# Lecture Notes: A Minibinder Against a VapC-Family Toxin

The target is a type II toxin-antitoxin system VapC family toxin from Cyanophyceae.

Target sequence: MKVLFDTSVLVAAFEVSHSRHSVCLPWLQRAQEKEIDGYLSTHTLAELYSVLTRLPVRPPISPPLAQRLVDSKLRLKSGNHKRFLLV

Starting binder, 74 residues: SSESRRLRALFEALKIIIDMLNSPEVQEVMNGEEADSEEGRILRAIKEVLEAHAEYAAEVDPELGREMIAALNA

Backbone model:
């Protein structure tokens, strides 16, 4: 079974206190265990970067890279065709 | 510690992203002919942020930090 994961599923899976954590984390784990074929689009990857820089663990955030991600939302092609298999 | 447990839970969820980054397909996109593409730049940016998280994790839980770096360089 092929599943395209969006950013909201990833956010919920990464945060234990998220109201949907108990539903979303098992879906990611099924992809990890190769029970399903999980995919991420380029658009979801860009949003994942933004999520990761905002996690409460205070990683350094590169201001130029953050600005490029904001600009890339305006430059991403509609319907973004590239997808990446989660292994 | 509570922070250490939270970081380990986060690492567990991030393993699928890390494994994707290490896949031959993604390695080719990041380092091959498509390295200057939007996809290549985004994938490398994600790896850099995960490395920063590993550095922070090492300050809290040195064993976890080493595990994260080892996974990122697999």
């Amino acid at each position: 079974m092929k599943v395209l994961f969006d950013t909201s599923v990833l956010v919920a899976a990464f945060e234990v206190s998220h109201s949907r954590h108990s539903v979303c984390l098992p879906w990611l784990q099924r992809a990890q265990e190769k029970e399903i074929d999980g995919y991420l689009s380029t658009h979801t990857l860009a949003e994942l970067y933004s999520v990761l820089t905002r996690l409460p663990v205070r990683p350094p955030i590169s201001p130029p890279l953050a600005q490029r991600l904001v600009d890339s939302k305006l430059r991403l092609k509609s319907g973004n065709h590239k997808r990446f298999l989660l292994v | 510690s509570s922070e250490s447990r939270r970081l380990r839970a986060l690492f567990e969820a991030l393993k699928i992203i890390i494994d994707m980054l290490n896949s031959p397909e993604v390695q080719e996109v990041m380092n091959g002919e498509e390295a200057d593409s939007e996809e290549g730049r985004i994938l490398r940016a994600i790896k850099e942020v995960l490395e920063a998280h590993a550095e922070y994790a090492a300050e809290v839980d040195p064993e976890l930090g080493r595990e994260m770096i080892a996974a990122l360089n697999a």

Both the structures and the effect of each substitution were computed, the effects being inferred from how a structure prediction model rated the interface; nothing was measured.

## 1. Trial 1: K15S

The K15S change was predicted to help, and it was carried forward. In the starting binder, K15 on helix 1 made only slight contact with the target's Q32. S15 formed a hydrogen bond with Q32 instead. Nearby, the binder's E12 and D19 gained hydrogen bonds to Q29 and Q32, while I16 gave up L86 for Q29 and D19 gave up V87. A likely reason is that a short polar side chain suits a polar glutamine better than a long charged one.

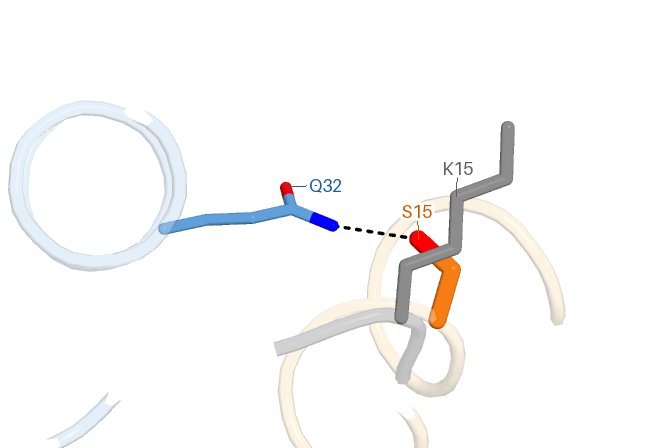
K15S on the binder, with the old side chain in gray, the new one in orange and the target's Q32 in blue. Each close-up shows one of several predicted models, with close polar atoms joined by dashes; the text follows the consensus of the predictions, so the two can differ.

## 2. Trial 2: I16S and Y56L

With I16S and Y56L present, the binder's hold on the target was predicted to loosen greatly, so the best design so far stayed as it was. I16, on helix 1, had rested against the target's L28, Q29 and Q32; S16 kept only faint contact with L28 and Q32. On helix 3, L56 still lay against V57, as Y56 had. The contacts point toward position 16, where serine is probably too small and polar to replace isoleucine's greasy surface, but the pair was not separated.

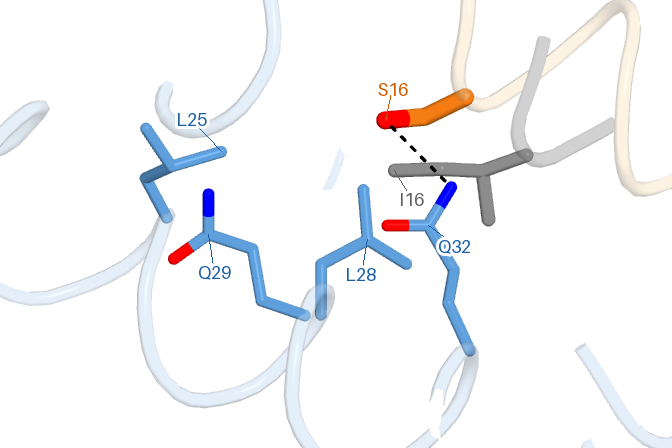
I16S beside the target's L25, L28, Q29 and Q32.

## 3. Trial 3: L7V and S15E

In the event of L7V and S15E together, affinity for the target would probably decrease sharply; the pair was not kept. L7, near the start of helix 1, had covered the target's V57, and the shorter V7 held no steady contact. E15 lost the hydrogen bond that S15 had made to Q32, and E12 lost its own to Q29. Both positions gave something up, so the blame cannot be divided.

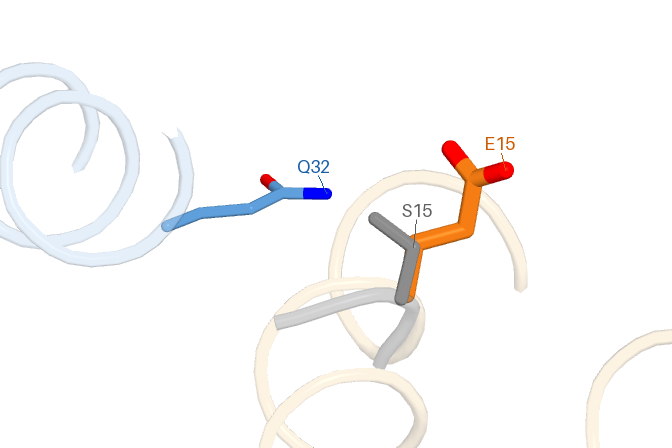
S15E beside the target's Q32.

## 4. Trial 4: Y56H

Y56H against the target: no real effect predicted, and the best design so far was unchanged. Y56, late in helix 3, had lain against the target's V57. H56 did the same and also reached R58. One aromatic ring replaced another, which may be why so little changed.

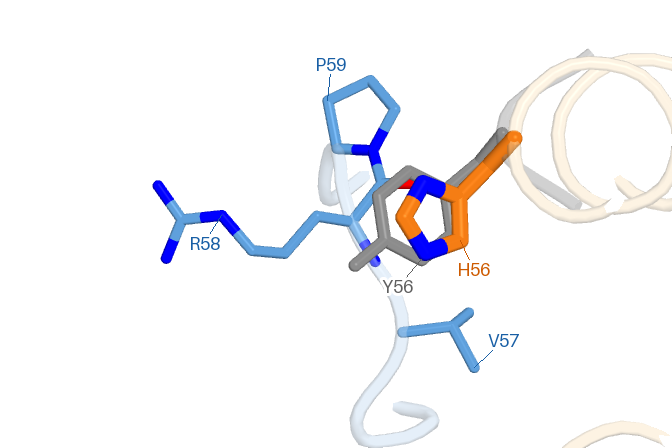
Y56H beside the target's V57, R58 and P59.

## 5. Trial 5: I16N and E38Y

The change to I16N and E38Y was predicted to hurt badly, and it was dropped. N16 made a hydrogen bond to the backbone of the target's L28 and still touched Q32, but it no longer lay against Q29. On helix 3, Y38 gained neighbors, meeting T42, S72 and R75 as well as the L76 that E38 had touched. Elsewhere, E12 and D19 lost their hydrogen bonds and H53 left L55. As in the I16S pair, a polar side chain had replaced a greasy one at position 16, a plausible but unisolated cause.

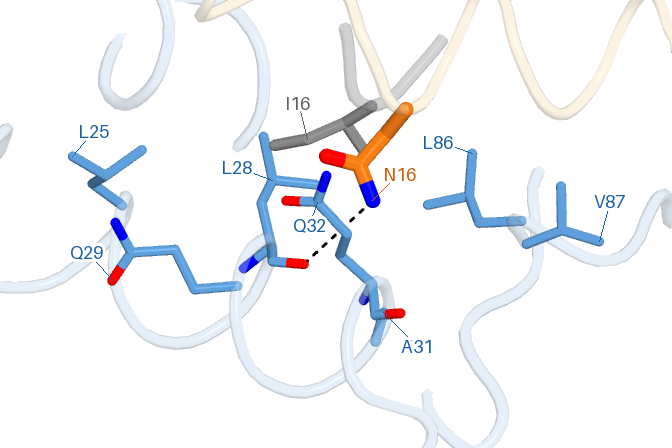
I16N beside the target's L25, L28, Q29, A31, Q32, L86 and V87.

## 6. Trial 6: I46R, E48Y and H53F

With I46R, E48Y and H53F present, the hold on the target was predicted to loosen severely; the best design so far stood. The model no longer placed the binder reliably, so the new contacts cannot be read. Before the change, I46 on helix 3 sat against the target's L48 and Y49, E48 grazed L65, and H53 bonded to the backbone of L52 while touching L55. Putting arginine's charge against the greasy patch at 46 is one likely problem, though three substitutions came at once.

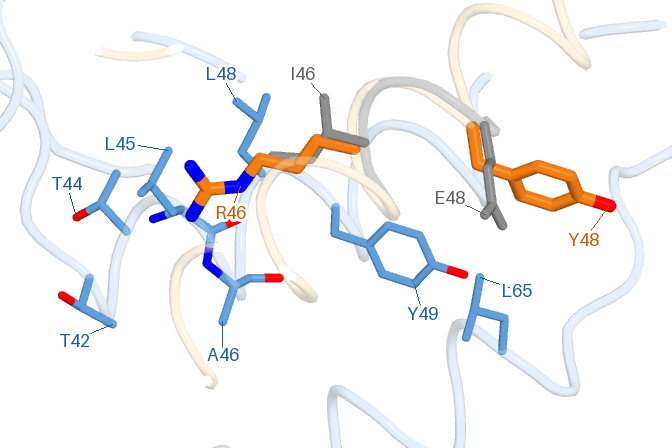
I46R and E48Y laid onto the earlier design's pose, near the target's T42, T44, L45, A46, L48, Y49 and L65.

## 7. Trial 7: E3H and E34N

In the event of E3H and E34N, affinity for the target would probably stay put, and neither was adopted. Position 3, at the start of helix 1, had no steady contact with the target before or after. E34, in a loop, had formed a salt bridge with the target's K82, which N34 could not keep because it carries no charge. The prediction seemed to place little weight on that bridge.

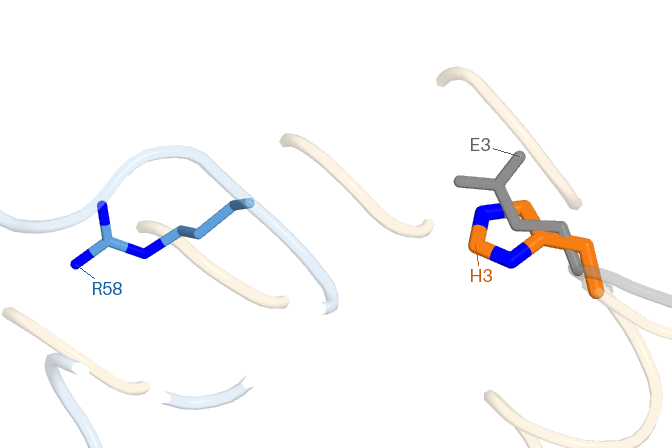
E3H beside the target's R58.

## 8. Trial 8: I17L

I17L against the target: predicted unfavorable, so I17 remained. This substitution was made alone, so the result belongs to it. L17, on helix 1, kept the target's F14 and L48 and even added L52, which I46 also reached. In exchange, L10 and H53 both lost L55. The contacts alone do not settle why the result was worse; perhaps the differently branched side chain shifted its neighbors.

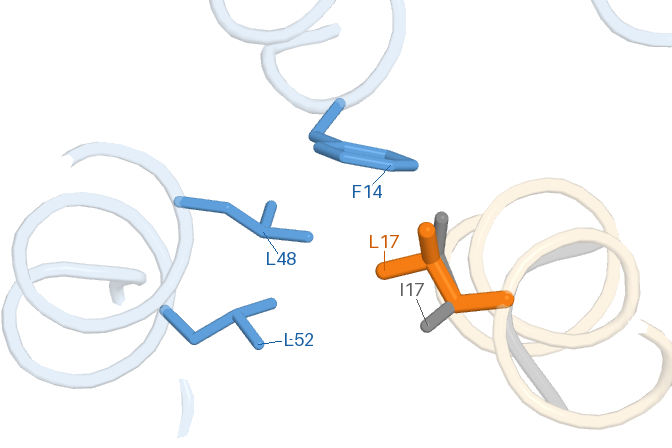
I17L beside the target's F14, L48 and L52.

## 9. Trial 9: L14K and E34R

The change to L14K and E34R was predicted to hurt badly, and it went no further. K14, on helix 1, still lay against the target's F14, as L14 had. R34 replaced a salt bridge with a positive charge close to the positive K82. L10 lost L55, though H53 gained L52. Charge seems poorly suited to both places, lysine against a greasy ring and arginine beside a lysine, but their shares are unknown.

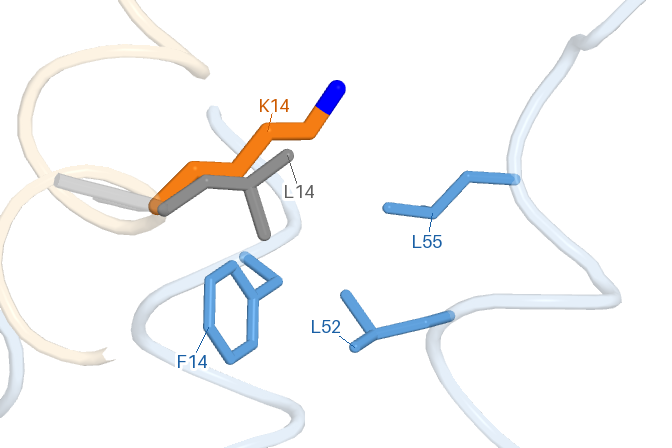
L14K beside the target's F14, L52 and L55.

## 10. Trial 10: V29I and E39L

With V29I and E39L present, the hold on the target was predicted to tighten, and both were carried forward. On helix 2, V29 had touched the target's F84, whereas I29 touched R83. On helix 3, E39 had a hydrogen bond to T42 and lay against T42 and F84; L39 kept T42 and met R83. The contacts do not clearly explain the gain, since a hydrogen bond was lost, and the two substitutions were not tested apart.

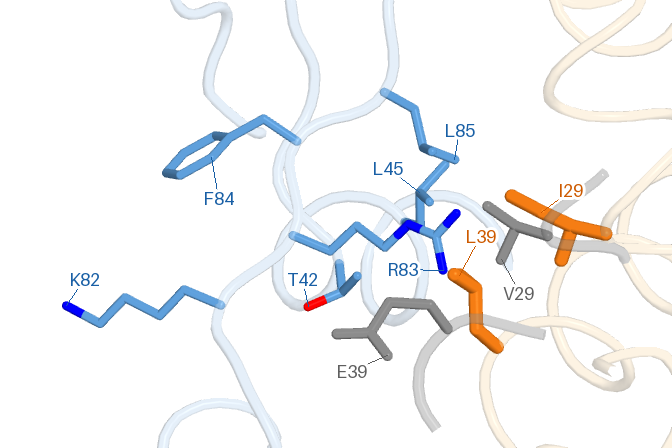
E39L and V29I beside the target's T42, L45, K82, R83, F84 and L85.

## 11. Trial 11: A13K and I46V

In the event of A13K and I46V, affinity for the target would probably decrease sharply; the best design so far was kept. The binder again had no dependable placement. A13 on helix 1 had nestled against the target's F14, and I46 had covered L45, L48 and Y49. A long, charged lysine is a likely misfit where small alanine met an aromatic ring, though I46V may have contributed.

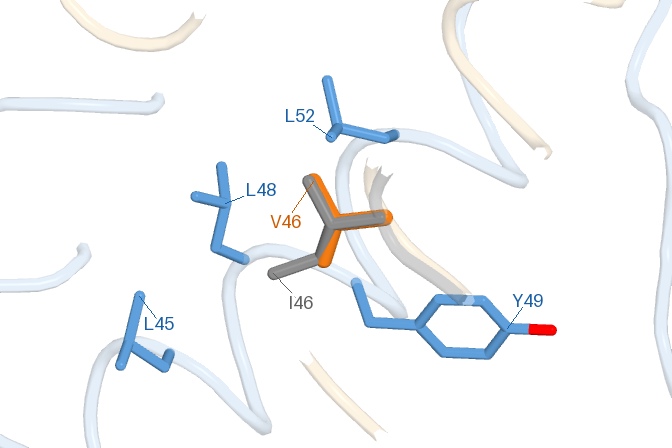
I46V laid onto the earlier design's pose, near the target's L45, L48, Y49 and L52.

## 12. Trial 12: E12P, S23K and A52Q

E12P, S23K and A52Q against the target: predicted favorable, and all three were carried forward. P12, on helix 1, lost E12's hydrogen bond to Q29 and only grazed L25 and Q29. K23, in a loop, gained the target's L86 and V87, where S23 had touched nothing steadily. Q52, on helix 3, made a hydrogen bond to R58 through its backbone. R6 also reached V57, while M20 and V26 reached L85. Against that, S15 lost a backbone hydrogen bond to Q32, M20 left L40 and I29 left R83. The new contacts may outweigh the lost ones, but no single substitution can take the credit.

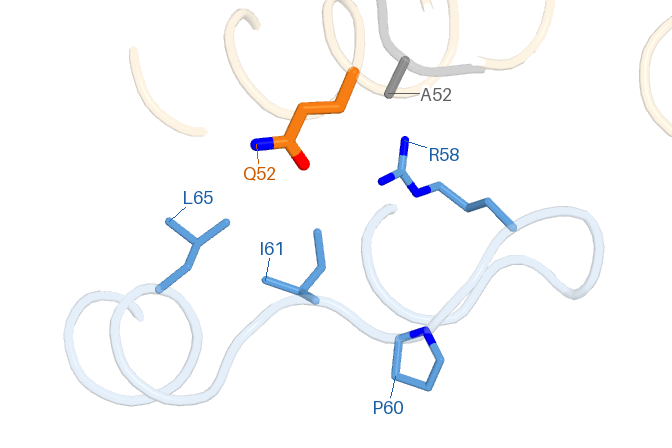
A52Q beside the target's R58, P60, I61 and L65.

## 13. Trial 13: L7I, E34D and Y56F

The change to L7I, E34D and Y56F seemed to do nothing in the prediction, and the best design so far stayed in place. I7 only brushed the target's V57, which L7 had covered. D34 kept the salt bridge that E34 now made with R83, as expected of another acid, and F56 kept Y56's contacts with V57 and R58. M20 exchanged V87 for L45, R6 lost V57, and E38 lost its hydrogen bond to the backbone of L76.

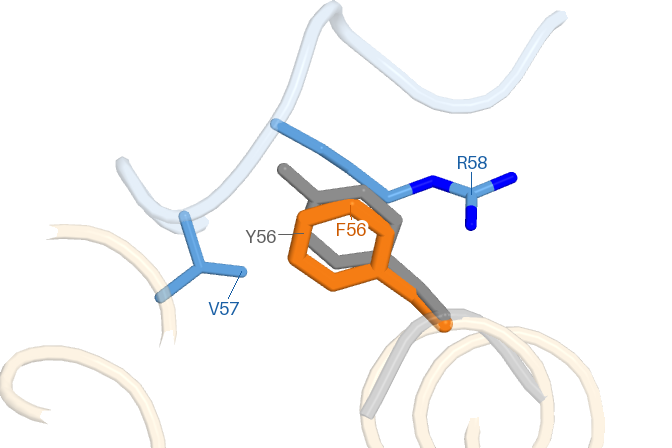
Y56F beside the target's V57 and R58.

## 14. Trial 14: E38N and H53W

With E38N and H53W present, the hold on the target was predicted to stay about the same, so neither was adopted. N38 kept the target's L76 but lost R75 and the hydrogen bond to L76's backbone. W53 kept H53's hydrogen bond to the backbone of L52 and its contact with L55, trading R58 for V57 and I61. M20 gained L40 and I42 gained Y49, while E48 lost a salt bridge with R68. Tryptophan's large greasy surface may have offset the losses.

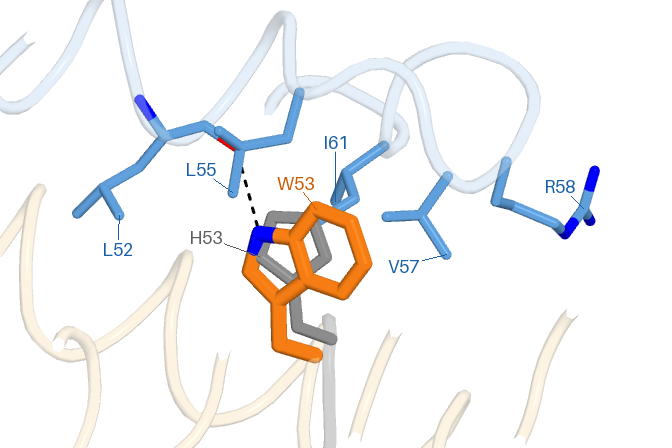
H53W beside the target's L52, L55, V57, R58 and I61.

## 15. Trial 15: Y56K

In the event of Y56K, affinity for the target would probably hold steady; Y56 was retained. K56 only grazed the target's V57 and lost R58, which Y56 had touched. R6 also left V57 and E48 lost R68, while M20 gained L40 and K23 gained a hydrogen bond to the backbone of L86. Tested alone, even a charged side chain was tolerated, suggesting that position 56 contributes little.

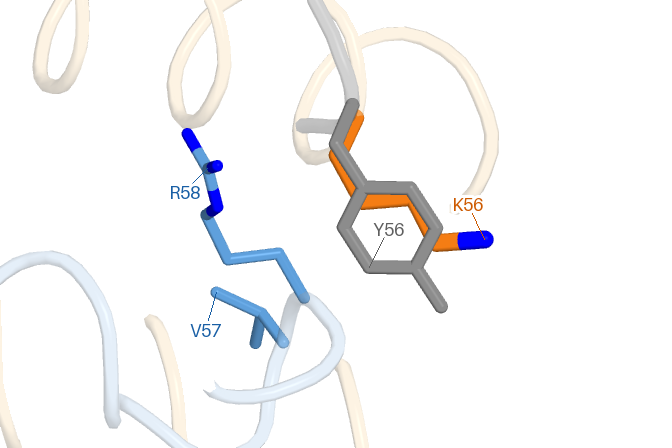
Y56K beside the target's V57 and R58.

## 16. Trial 16: L7K, A13S and I42T

L7K, A13S and I42T against the target: predicted strongly unfavorable, and all were dropped. The model gave no trustworthy placement. Beforehand, L7 had covered the target's V57, A13 had met F14, and I42 on helix 3 had lain against L45, A46 and L76. All three substitutions added polarity or charge to greasy contacts, a probable cause that cannot be pinned to one position.

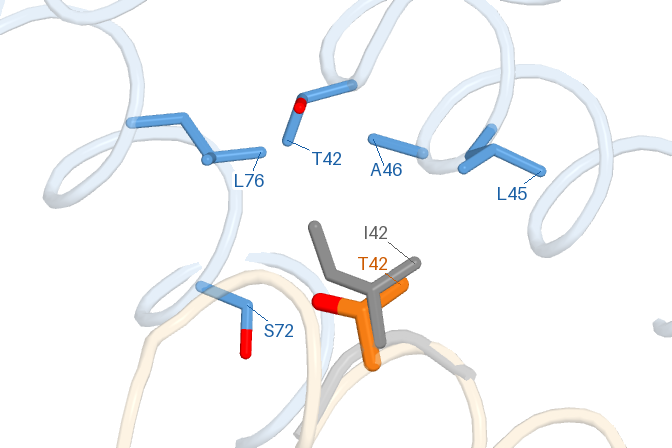
I42T laid onto the earlier design's pose, near the target's T42, L45, A46, S72 and L76.

## 17. Trial 17: Q52R and H53F

The change to Q52R and H53F seemed to do nothing in the prediction, and it was not carried forward. R52 lost the backbone hydrogen bond to the target's R58 and only skimmed I61. F53 lost the hydrogen bond to the backbone of L52 and the contact with R58, but kept L55 and added V57 and P59. M20 gained L40, L10 lost F14 and E38 lost R75. F53's extra greasy contact may have balanced its lost hydrogen bond.

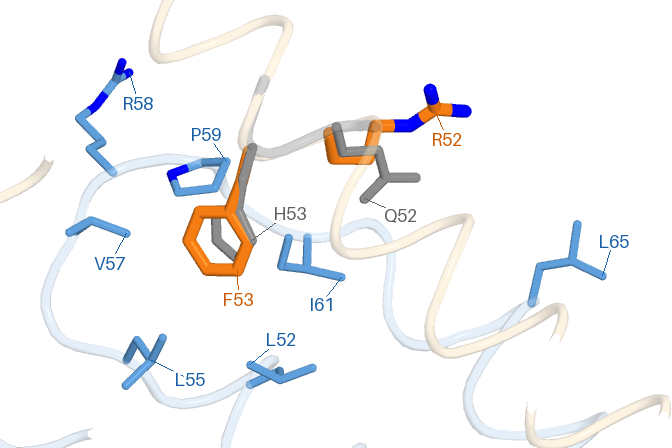
H53F and Q52R beside the target's L52, L55, V57, R58, P59, I61 and L65.

## 18. The Best Design and What the Target Wants

The best design overall was the one reached in trial 12. It carries E12P, K15S, S23K, V29I, E39L and A52Q, and was predicted to be far better than the starting binder.

Final binder sequence: SSESRRLRALFPALSIIIDMLNKPEVQEIMNGEEADSELGRILRAIKEVLEQHAEYAAEVDPELGREMIAALNA

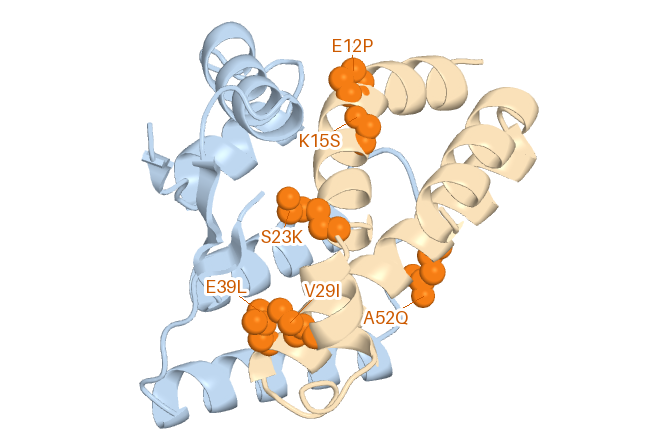
The whole final complex, with the target in pale blue, the binder in pale orange and the side chains that differ from the start as orange spheres.

The predictions favor a binder that keeps two helices greasy where they meet the target. On helix 1, L10, A13, L14 and I17 gather around the target's F14, and I16 covers L28. On helix 3, I42, I46 and V49 cover the stretch from L45 to T53. Position 17 gives the cleanest lesson, since even leucine in place of isoleucine was unfavorable alone. Polar or charged substitutions at 13, 14, 16, 42 and 46 appeared only in combinations that fared far worse, so avoiding them is sensible but not proven position by position. At position 7, valine and lysine appeared in failing combinations and isoleucine in a neutral one, so leucine is the cautious choice.

Near Q32, a small polar residue is favored: serine at 15 helped alone, while glutamate there came in a failing pair. L39 and K23 belonged to helpful combinations, so they are worth keeping, with their separate value unknown. At 34, asparagine and aspartate sat in neutral combinations and arginine in a failing one, so added positive charge near K82 and R83 is best avoided. Positions 53 and 56 look more forgiving. Tryptophan or phenylalanine at 53 appeared in neutral pairs, though phenylalanine was also in one failing trio, and histidine or lysine at 56 changed little when tested alone.